The target was a bacterial acyl carrier protein with the sequence: MTNEEIIEKIRTTLAEEFEVDVETIQPDAPLIETLEMDSLDFVDMVVLIEQNFGFTVNGNDFVNIKTFQDFYDFIIEHLDKPNDGMEG

The starting binder was an antibody Fv with the sequence: VH: EVQLVESGGGLVKPGGSLRLSCAASGFTFSSYLMHWVRQTPEKRLEWVATIDNFFFISYFPDSVKGRFTISRDNAKNSLYLQMNSLRAEDTAVYYCARHYLDYSDYGTQYMDVWGQGTTVTVSS VL: DIVMTQTPLSLSVTPGQPASISCKSSQRLEGPSGLDRLNWYLQKPGQSPQLLIYYASNRYSGVPDRFSGSGSGTDFTLKISRVEAEDVGVYYCMQYRRRPYTFGGGTKVEIK

Folding the sequences together gives this model.
């Protein structure tokens, strides 16, 4: 997938899951405030990442994610890394 | 033994303030998300506030937003609810409750242990 | 807000007989994993609520197996296979899928 395809997949998935207008999902907008997330919603976020991108995250990974652009960068960085010699 | 013990309830006039406390024991308090839930005289249960254990972000329903503040002191195993501009409809038994949350895939979560409650009466 | 509707409002049950309580939500409660964010609580007379069932069907630790939860999406049921005297109280369902978190109005269970 191209970076543009990844970003659009993220935007549409989050808009659907959190029931927000996709137009509110802008690169510089704050992730938690825009999606109205609480700690219970992080369970959903972990599941969504695994389902859509195939890697596992933990709560500490979100400490450095403030905006949607931070989130896109996080996802893209993990997809660009080679697997540890295991292909699924 | 896991315990939550609320205190600070009482009789207060409309427009007044109260501060509720919840003392936790028997578990690692800092690992749990915490809620305040109230039970009205009609026995309806209403969620009042949440404070998470990771970001310390707080959440409120519109009925109390701007009037109530939730805080925690993990070193003292204590949860607090500051209630300002109290109204008659805030009359209730106030419970604190813990919420286990595992952030892993398909994480287990449940809101399981509630305290005994402390009674707040807002009356002229 | 998600409205939680419980039926019936009350039950009178002969000891040893089954009981069934319905909880219906105005919106779907499943998260991305498919797990429904629906808890069942029992409040015995003079006590605070105690957790019976989480994720619609999982019994909490120490809860007798005569309690079972079922349903998905918007339609949930709590069943007690053989009601005992200690099961008397008010049963509440609760959703935590969307803020504000909301409870059903309660179902009072009495022994007759």

The site was largely helical and combined acidic residues (Glu17, Glu19, Asp38, Asp41, Asp44) with nonpolar ones (Ile32, Leu40, Phe42, Val43, Val47). Target residues are written without a prefix, whereas H: and L: mark the binder's heavy and light chains, each numbered sequentially. All structures and changes in binding were computed, and none was confirmed by measurement. Each mutant was built on, and compared with, the best design so far, termed the incumbent.

The mutant combining L:Pro32 to Ile with L:Tyr96 to His looked like a step backward in predicted binding. The CDR-L1 proline had rested against Glu17 and Asp44, and the CDR-L3 tyrosine against Leu40. The mutant could not be placed reliably on the target, and neither mutation could be blamed individually.

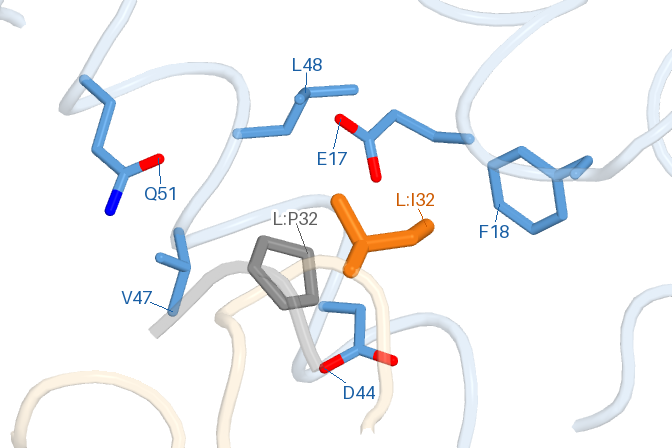
L:Pro32 to Ile, with the old side chain in gray, the new in orange, and target residues including Glu17, Asp44 and Gln51 in blue. These views use one predicted model apiece and draw its polar contacts as dashes; the discussion ignores those that don't recur across predictions.

Carrying L:Tyr101 to Ser, the binder was essentially unchanged in predicted binding. This CDR-L3 tyrosine had hydrogen-bonded to Asp38 and touched Leu40, whereas serine made no lasting contact. Those interactions appeared dispensable, but the starting design remained the incumbent.

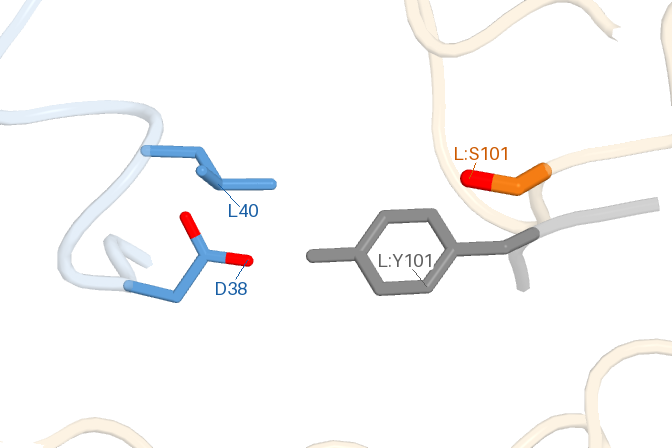
L:Tyr101 to Ser, shown with Asp38 and Leu40.

The binder was changed by H:Gln109 to His, and a large enhancement of predicted binding followed. In CDR-H3, glutamine had only grazed Leu40 and Val43, whereas histidine packed against Leu40, perhaps because a compact ring covered the leucine better than a flexible amide. Elsewhere, H:Leu33 gained contact with Asp38 and H:Asp52 a hydrogen bond to the Ser39 backbone, while some packing, including that of H:Tyr103 on Phe42, was lost. This mutant became the incumbent.

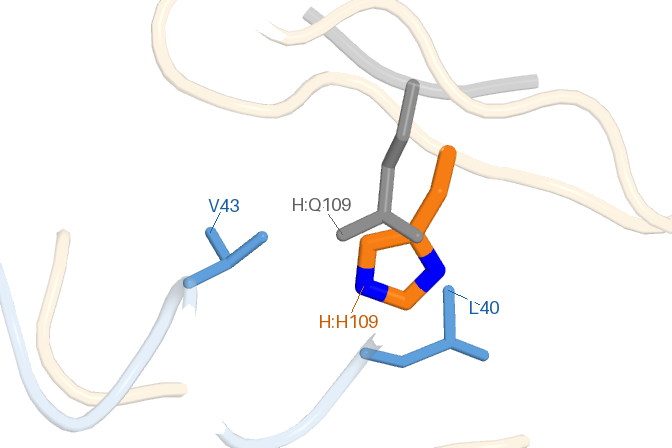
H:Gln109 to His, shown with Leu40 and Val43.

The mutant pairing H:Phe55 to Asn with H:Tyr106 to Ile appeared neutral in the prediction and was not retained. The CDR-H2 phenylalanine had lain against Ile32, Asp38 and Phe42, while asparagine scarcely reached Ile32. In CDR-H3, a marginal contact moved from Val43 to Val47. New packing elsewhere, including H:Leu101 on Val43, may have offset the loss.

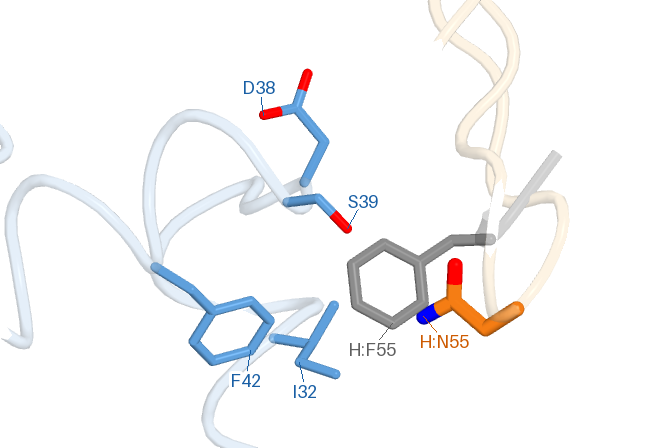
H:Phe55 to Asn, shown with Ile32, Asp38, Ser39 and Phe42.

With H:Asp52 to Glu and H:Phe54 to Tyr, both in CDR-H2, the binder was severely impaired in predicted binding. The aspartate had hydrogen-bonded to the side chain and backbone of Ser39, which the phenylalanine merely brushed. No dependable model of the complex emerged. The longer glutamate may have spoiled the hydrogen-bond geometry, although the mutations were not separated.

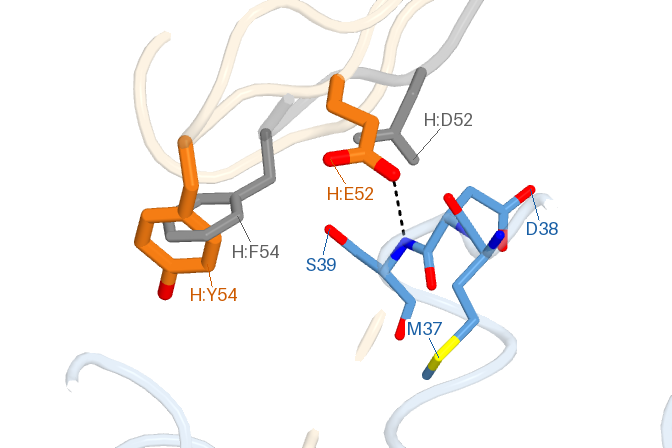
H:Asp52 to Glu and H:Phe54 to Tyr, shown with Met37, Asp38 and Ser39.

H:Ile57 to Val was introduced into CDR-H2, and the computed result was stronger binding. Isoleucine had made only glancing contact with Ile32 and Met37, whereas valine settled against Asp38. H:Asp52 gained packing on Ser39 and H:Tyr59 on Met37, although H:Asn53 lost its hydrogen bond to Ser39 and H:Leu101 its contact with Leu40. The smaller side chain possibly let the loop seat more favorably, and it was carried forward.

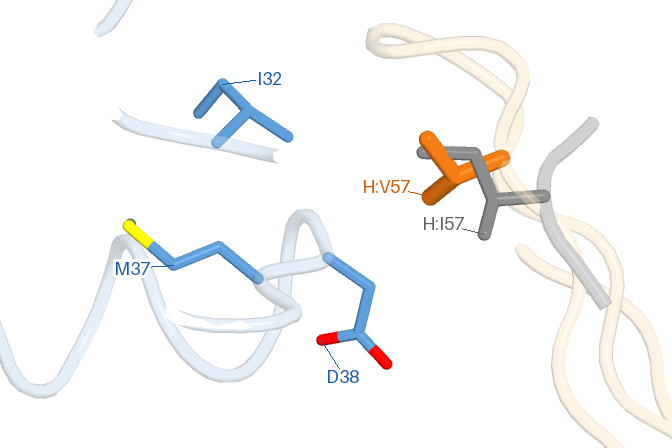
H:Ile57 to Val, shown with Ile32, Met37 and Asp38.

The L:Arg97 to His mutant was a setback for modelled binding. The CDR-L3 arginine had formed a salt bridge with Glu17, which histidine, being shorter and mostly neutral, was presumably unable to replace. It held no stable contact, and L:Ser33 also parted from Val47.

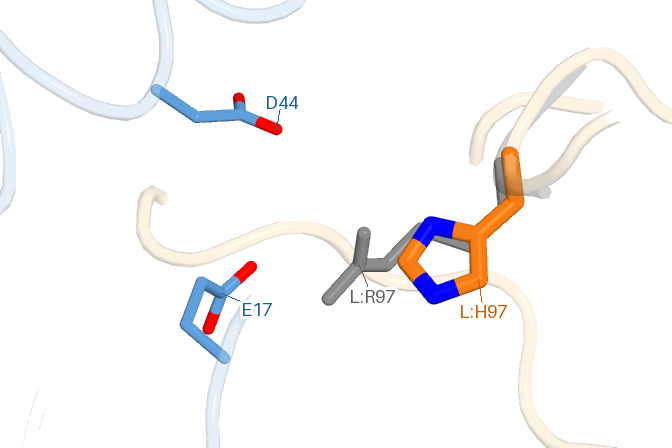
L:Arg97 to His, shown with Glu17 and Asp44.

Bearing H:His99 to Leu and L:Pro32 to Gln, the binder was predicted to bind far more weakly than the incumbent. The CDR-H3 histidine had packed against Leu40, a contact that leucine did not keep, and H:Leu33 withdrew from Asp38 and Leu40. Glutamine preserved the proline's contacts and added a hydrogen bond to Glu17. Either poorer coverage of Leu40 or a less rigid CDR-L1 could have been responsible.

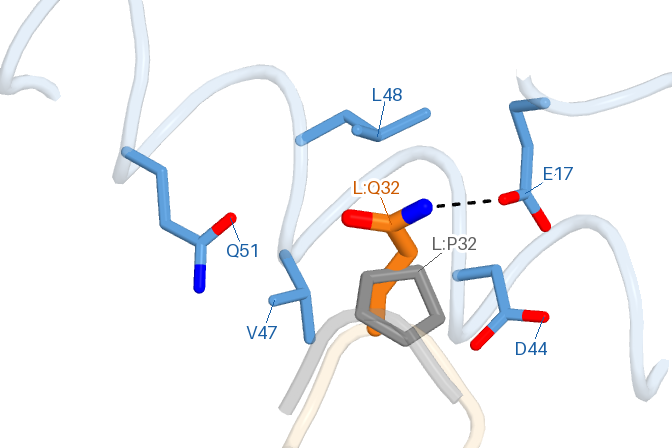
L:Pro32 to Gln, shown with Glu17, Asp44, Val47, Leu48 and Gln51.

The binder was altered by H:Phe54 to Ser, with no net effect on predicted binding. Both side chains only skimmed Ser39, and the neighboring H:Phe55 exchanged contact with Phe42 for Met37. The ring seemed to contribute little in this background, and the incumbent stood.

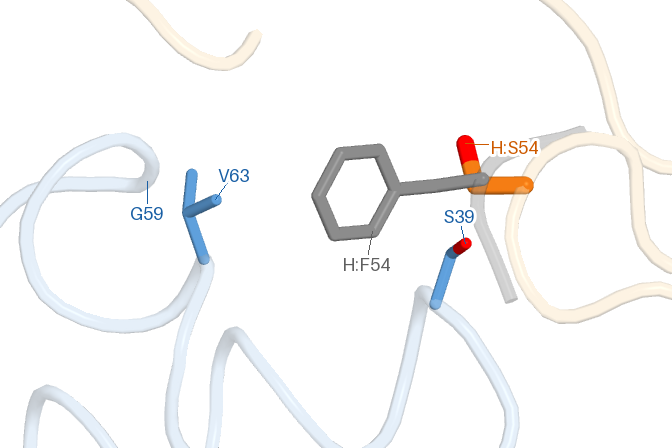
H:Phe54 to Ser, shown with Ser39, Gly59 and Val63.

The L:Arg98 to Leu mutant looked like a long step backward in computed binding. This CDR-L3 arginine had lain along Glu19, formed a salt bridge with it and hydrogen-bonded to the Glu17 backbone. Leucine offered neither a charge nor a side-chain donor and made no persistent contact, which probably accounted for the loss.

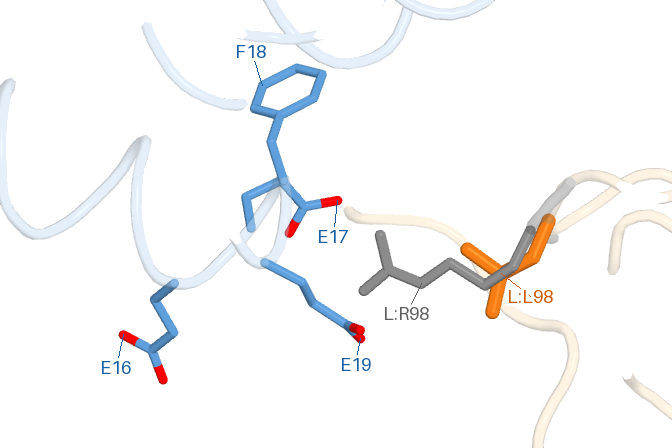
L:Arg98 to Leu, shown with Glu16, Glu17, Phe18 and Glu19.

Carrying H:Thr50 to Ser in CDR-H2, the binder was about level with the incumbent in predicted binding. Threonine had only just reached Asp38, so little was apparently forfeited when serine failed to engage the target. The mutation was not kept.

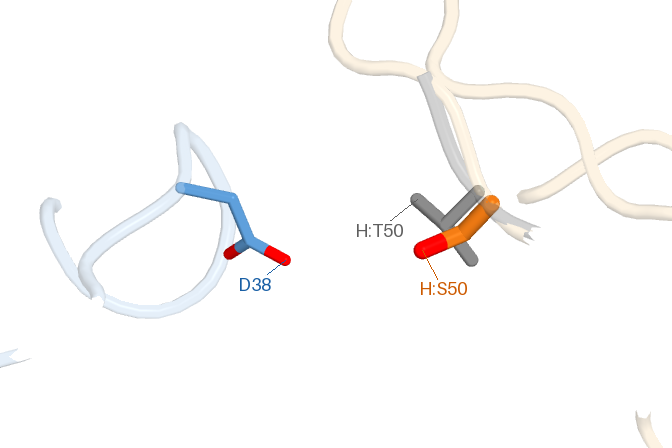
H:Thr50 to Ser, shown with Asp38.

H:Val57 to Gln and L:Arg37 to Tyr were introduced together, and predicted binding improved. Glutamine packed against Ile32, whereas valine had met Asp38. In CDR-L1, tyrosine replaced the arginine's salt bridge to Asp44 with a hydrogen bond and packing, suggesting that this carboxylate did not require a charged partner. Neither mutation could be credited alone, and both passed into the new incumbent.

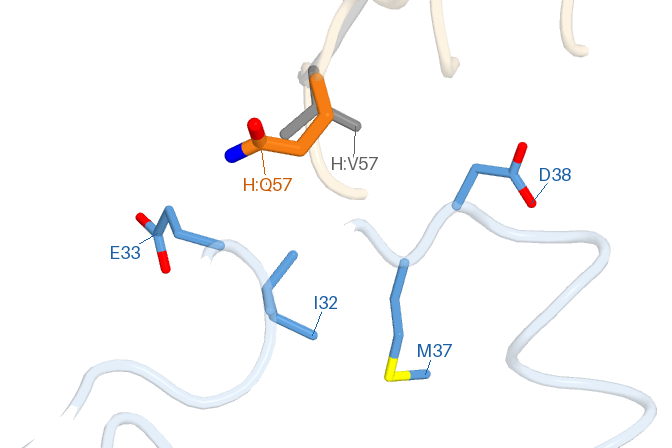
H:Val57 to Gln, shown with Ile32, Glu33, Met37 and Asp38.

The H:His109 to Phe mutant appeared much poorer in modelled binding. Phenylalanine lay against Leu40 and Val43 as histidine had, and H:Asn53 regained its hydrogen bond to Ser39, so the contacts did not explain the result. Since glutamine was also inferior here, the position may have favored a ring that was both small and polar.

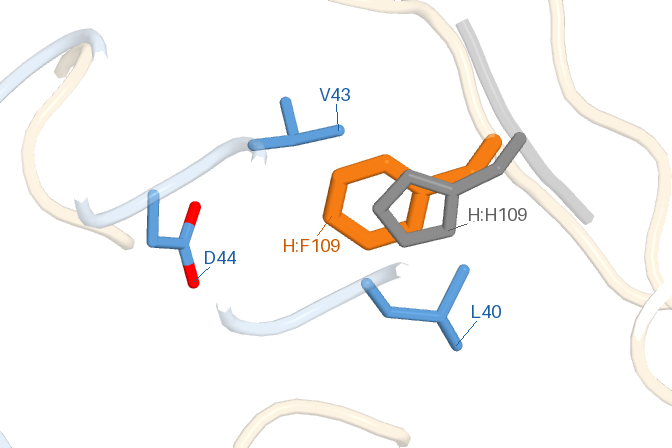
H:His109 to Phe, shown with Leu40, Val43 and Asp44.

With H:Gly107 to Phe and L:Pro32 to Val, the binder was greatly impaired in predicted binding. Phenylalanine packed against Val43, which the CDR-H3 glycine had hardly touched, and valine retained the proline's contacts. Contacts again offered no explanation, but replacing either glycine or proline could have shifted a loop's conformational preferences.

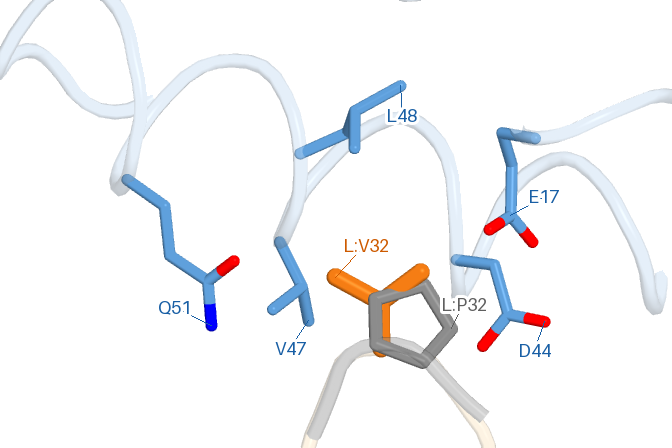
L:Pro32 to Val, shown with Glu17, Asp44, Val47, Leu48 and Gln51.

The binder was changed by L:Pro32 to Ile alone, and a large loss of predicted binding followed. Isoleucine still touched Glu17 and Leu48, but packing on Asp44 and Val47 disappeared, as did the backbone hydrogen bond with Gln51. H:Tyr59 also lost contact with Met37, and H:His109 with Val43. Proline plausibly held CDR-L1 in a shape that fitted the helix, consistent with the decline of the double mutants that lacked it.

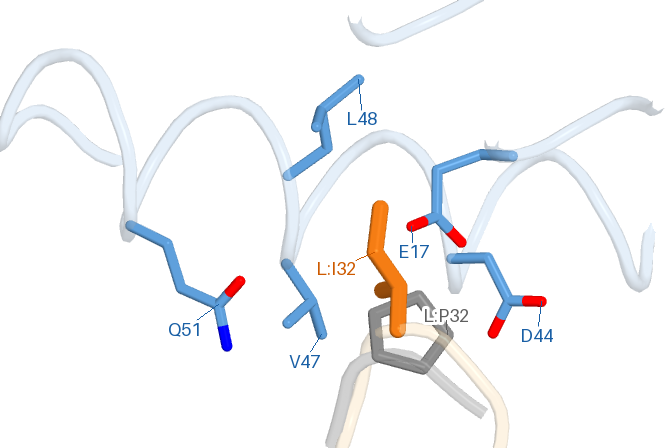
L:Pro32 to Ile, shown with Glu17, Asp44, Val47, Leu48 and Gln51.

The mutant combining H:Asp52 to Thr with L:Arg99 to Gly was a major setback in the prediction. The aspartate had hydrogen-bonded to Ser39, while the CDR-L3 arginine had formed salt bridges with Asp38 and Asp41 and a hydrogen bond to the Glu36 backbone. The mutant's binding mode was uncertain, and losing either set of polar interactions might have caused the decline.

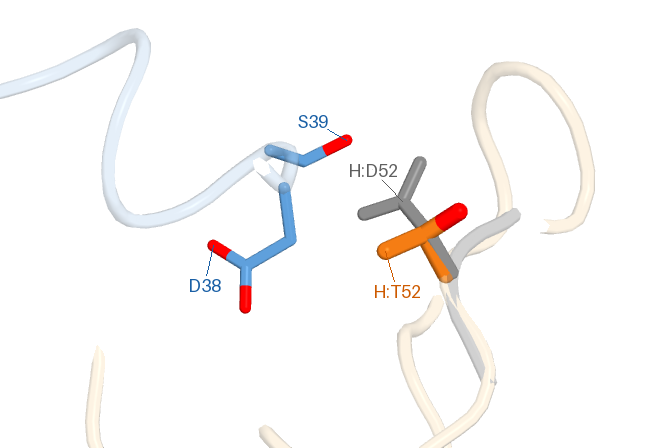
H:Asp52 to Thr, superimposed on the incumbent's pose and shown with Asp38 and Ser39.

Carrying L:Arg97 to Tyr, the binder was expected to bind more weakly than the incumbent. The salt bridge to Glu17 was lost, and tyrosine found no consistent partner. As with histidine, the likely deficiency was the absence of a long, positively charged side chain.

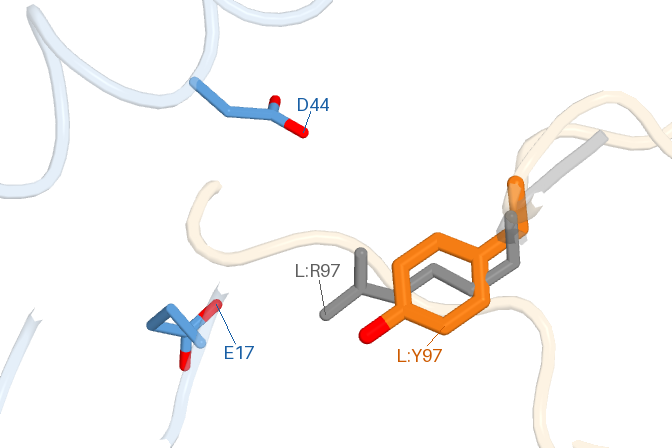
L:Arg97 to Tyr, shown with Glu17 and Asp44.

The best design overall carried H:Gln109 to His, H:Ile57 to Gln (by way of Val) and L:Arg37 to Tyr. Its interface was modelled with confidence, and it was predicted to bind far better than the starting design. Its sequence was: VH: EVQLVESGGGLVKPGGSLRLSCAASGFTFSSYLMHWVRQTPEKRLEWVATIDNFFFQSYFPDSVKGRFTISRDNAKNSLYLQMNSLRAEDTAVYYCARHYLDYSDYGTHYMDVWGQGTTVTVSS VL: DIVMTQTPLSLSVTPGQPASISCKSSQRLEGPSGLDYLNWYLQKPGQSPQLLIYYASNRYSGVPDRFSGSGSGTDFTLKISRVEAEDVGVYYCMQYRRRPYTFGGGTKVEIK

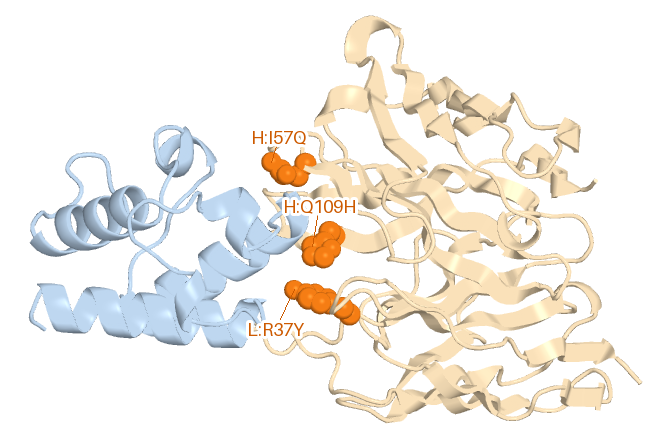
The final complex, with the target in pale blue, the binder in pale orange and the side chains that differ from the start as orange spheres.

Taken together, the predictions favored a binder that met the target's acidic residues with the CDR-L3 arginines: L:Arg97 at Glu17, L:Arg98 at Glu19 and, on less direct evidence, L:Arg99 at Asp38 and Asp41. Over Leu40 and Val43 they preferred the compact, polar ring of H:His109, and against the helix bearing Asp44 and Val47 the rigid L:Pro32. The short hydrogen-bonding H:Asp52 at Ser39, the ring of H:His99 at Leu40, and the neutral, polar H:Gln57 and L:Tyr37 at Ile32 and Asp44 were also favored, though only on the evidence of double mutants.

H:Thr50, H:Phe54 and L:Tyr101 each tolerated serine and appeared to offer room for variation. The changes to avoid, according to the predictions, were neutralizing the CDR-L3 arginines, replacing the CDR-L1 proline and exchanging H:His109 for a larger, nonpolar ring, even where the modelled contacts seemed intact.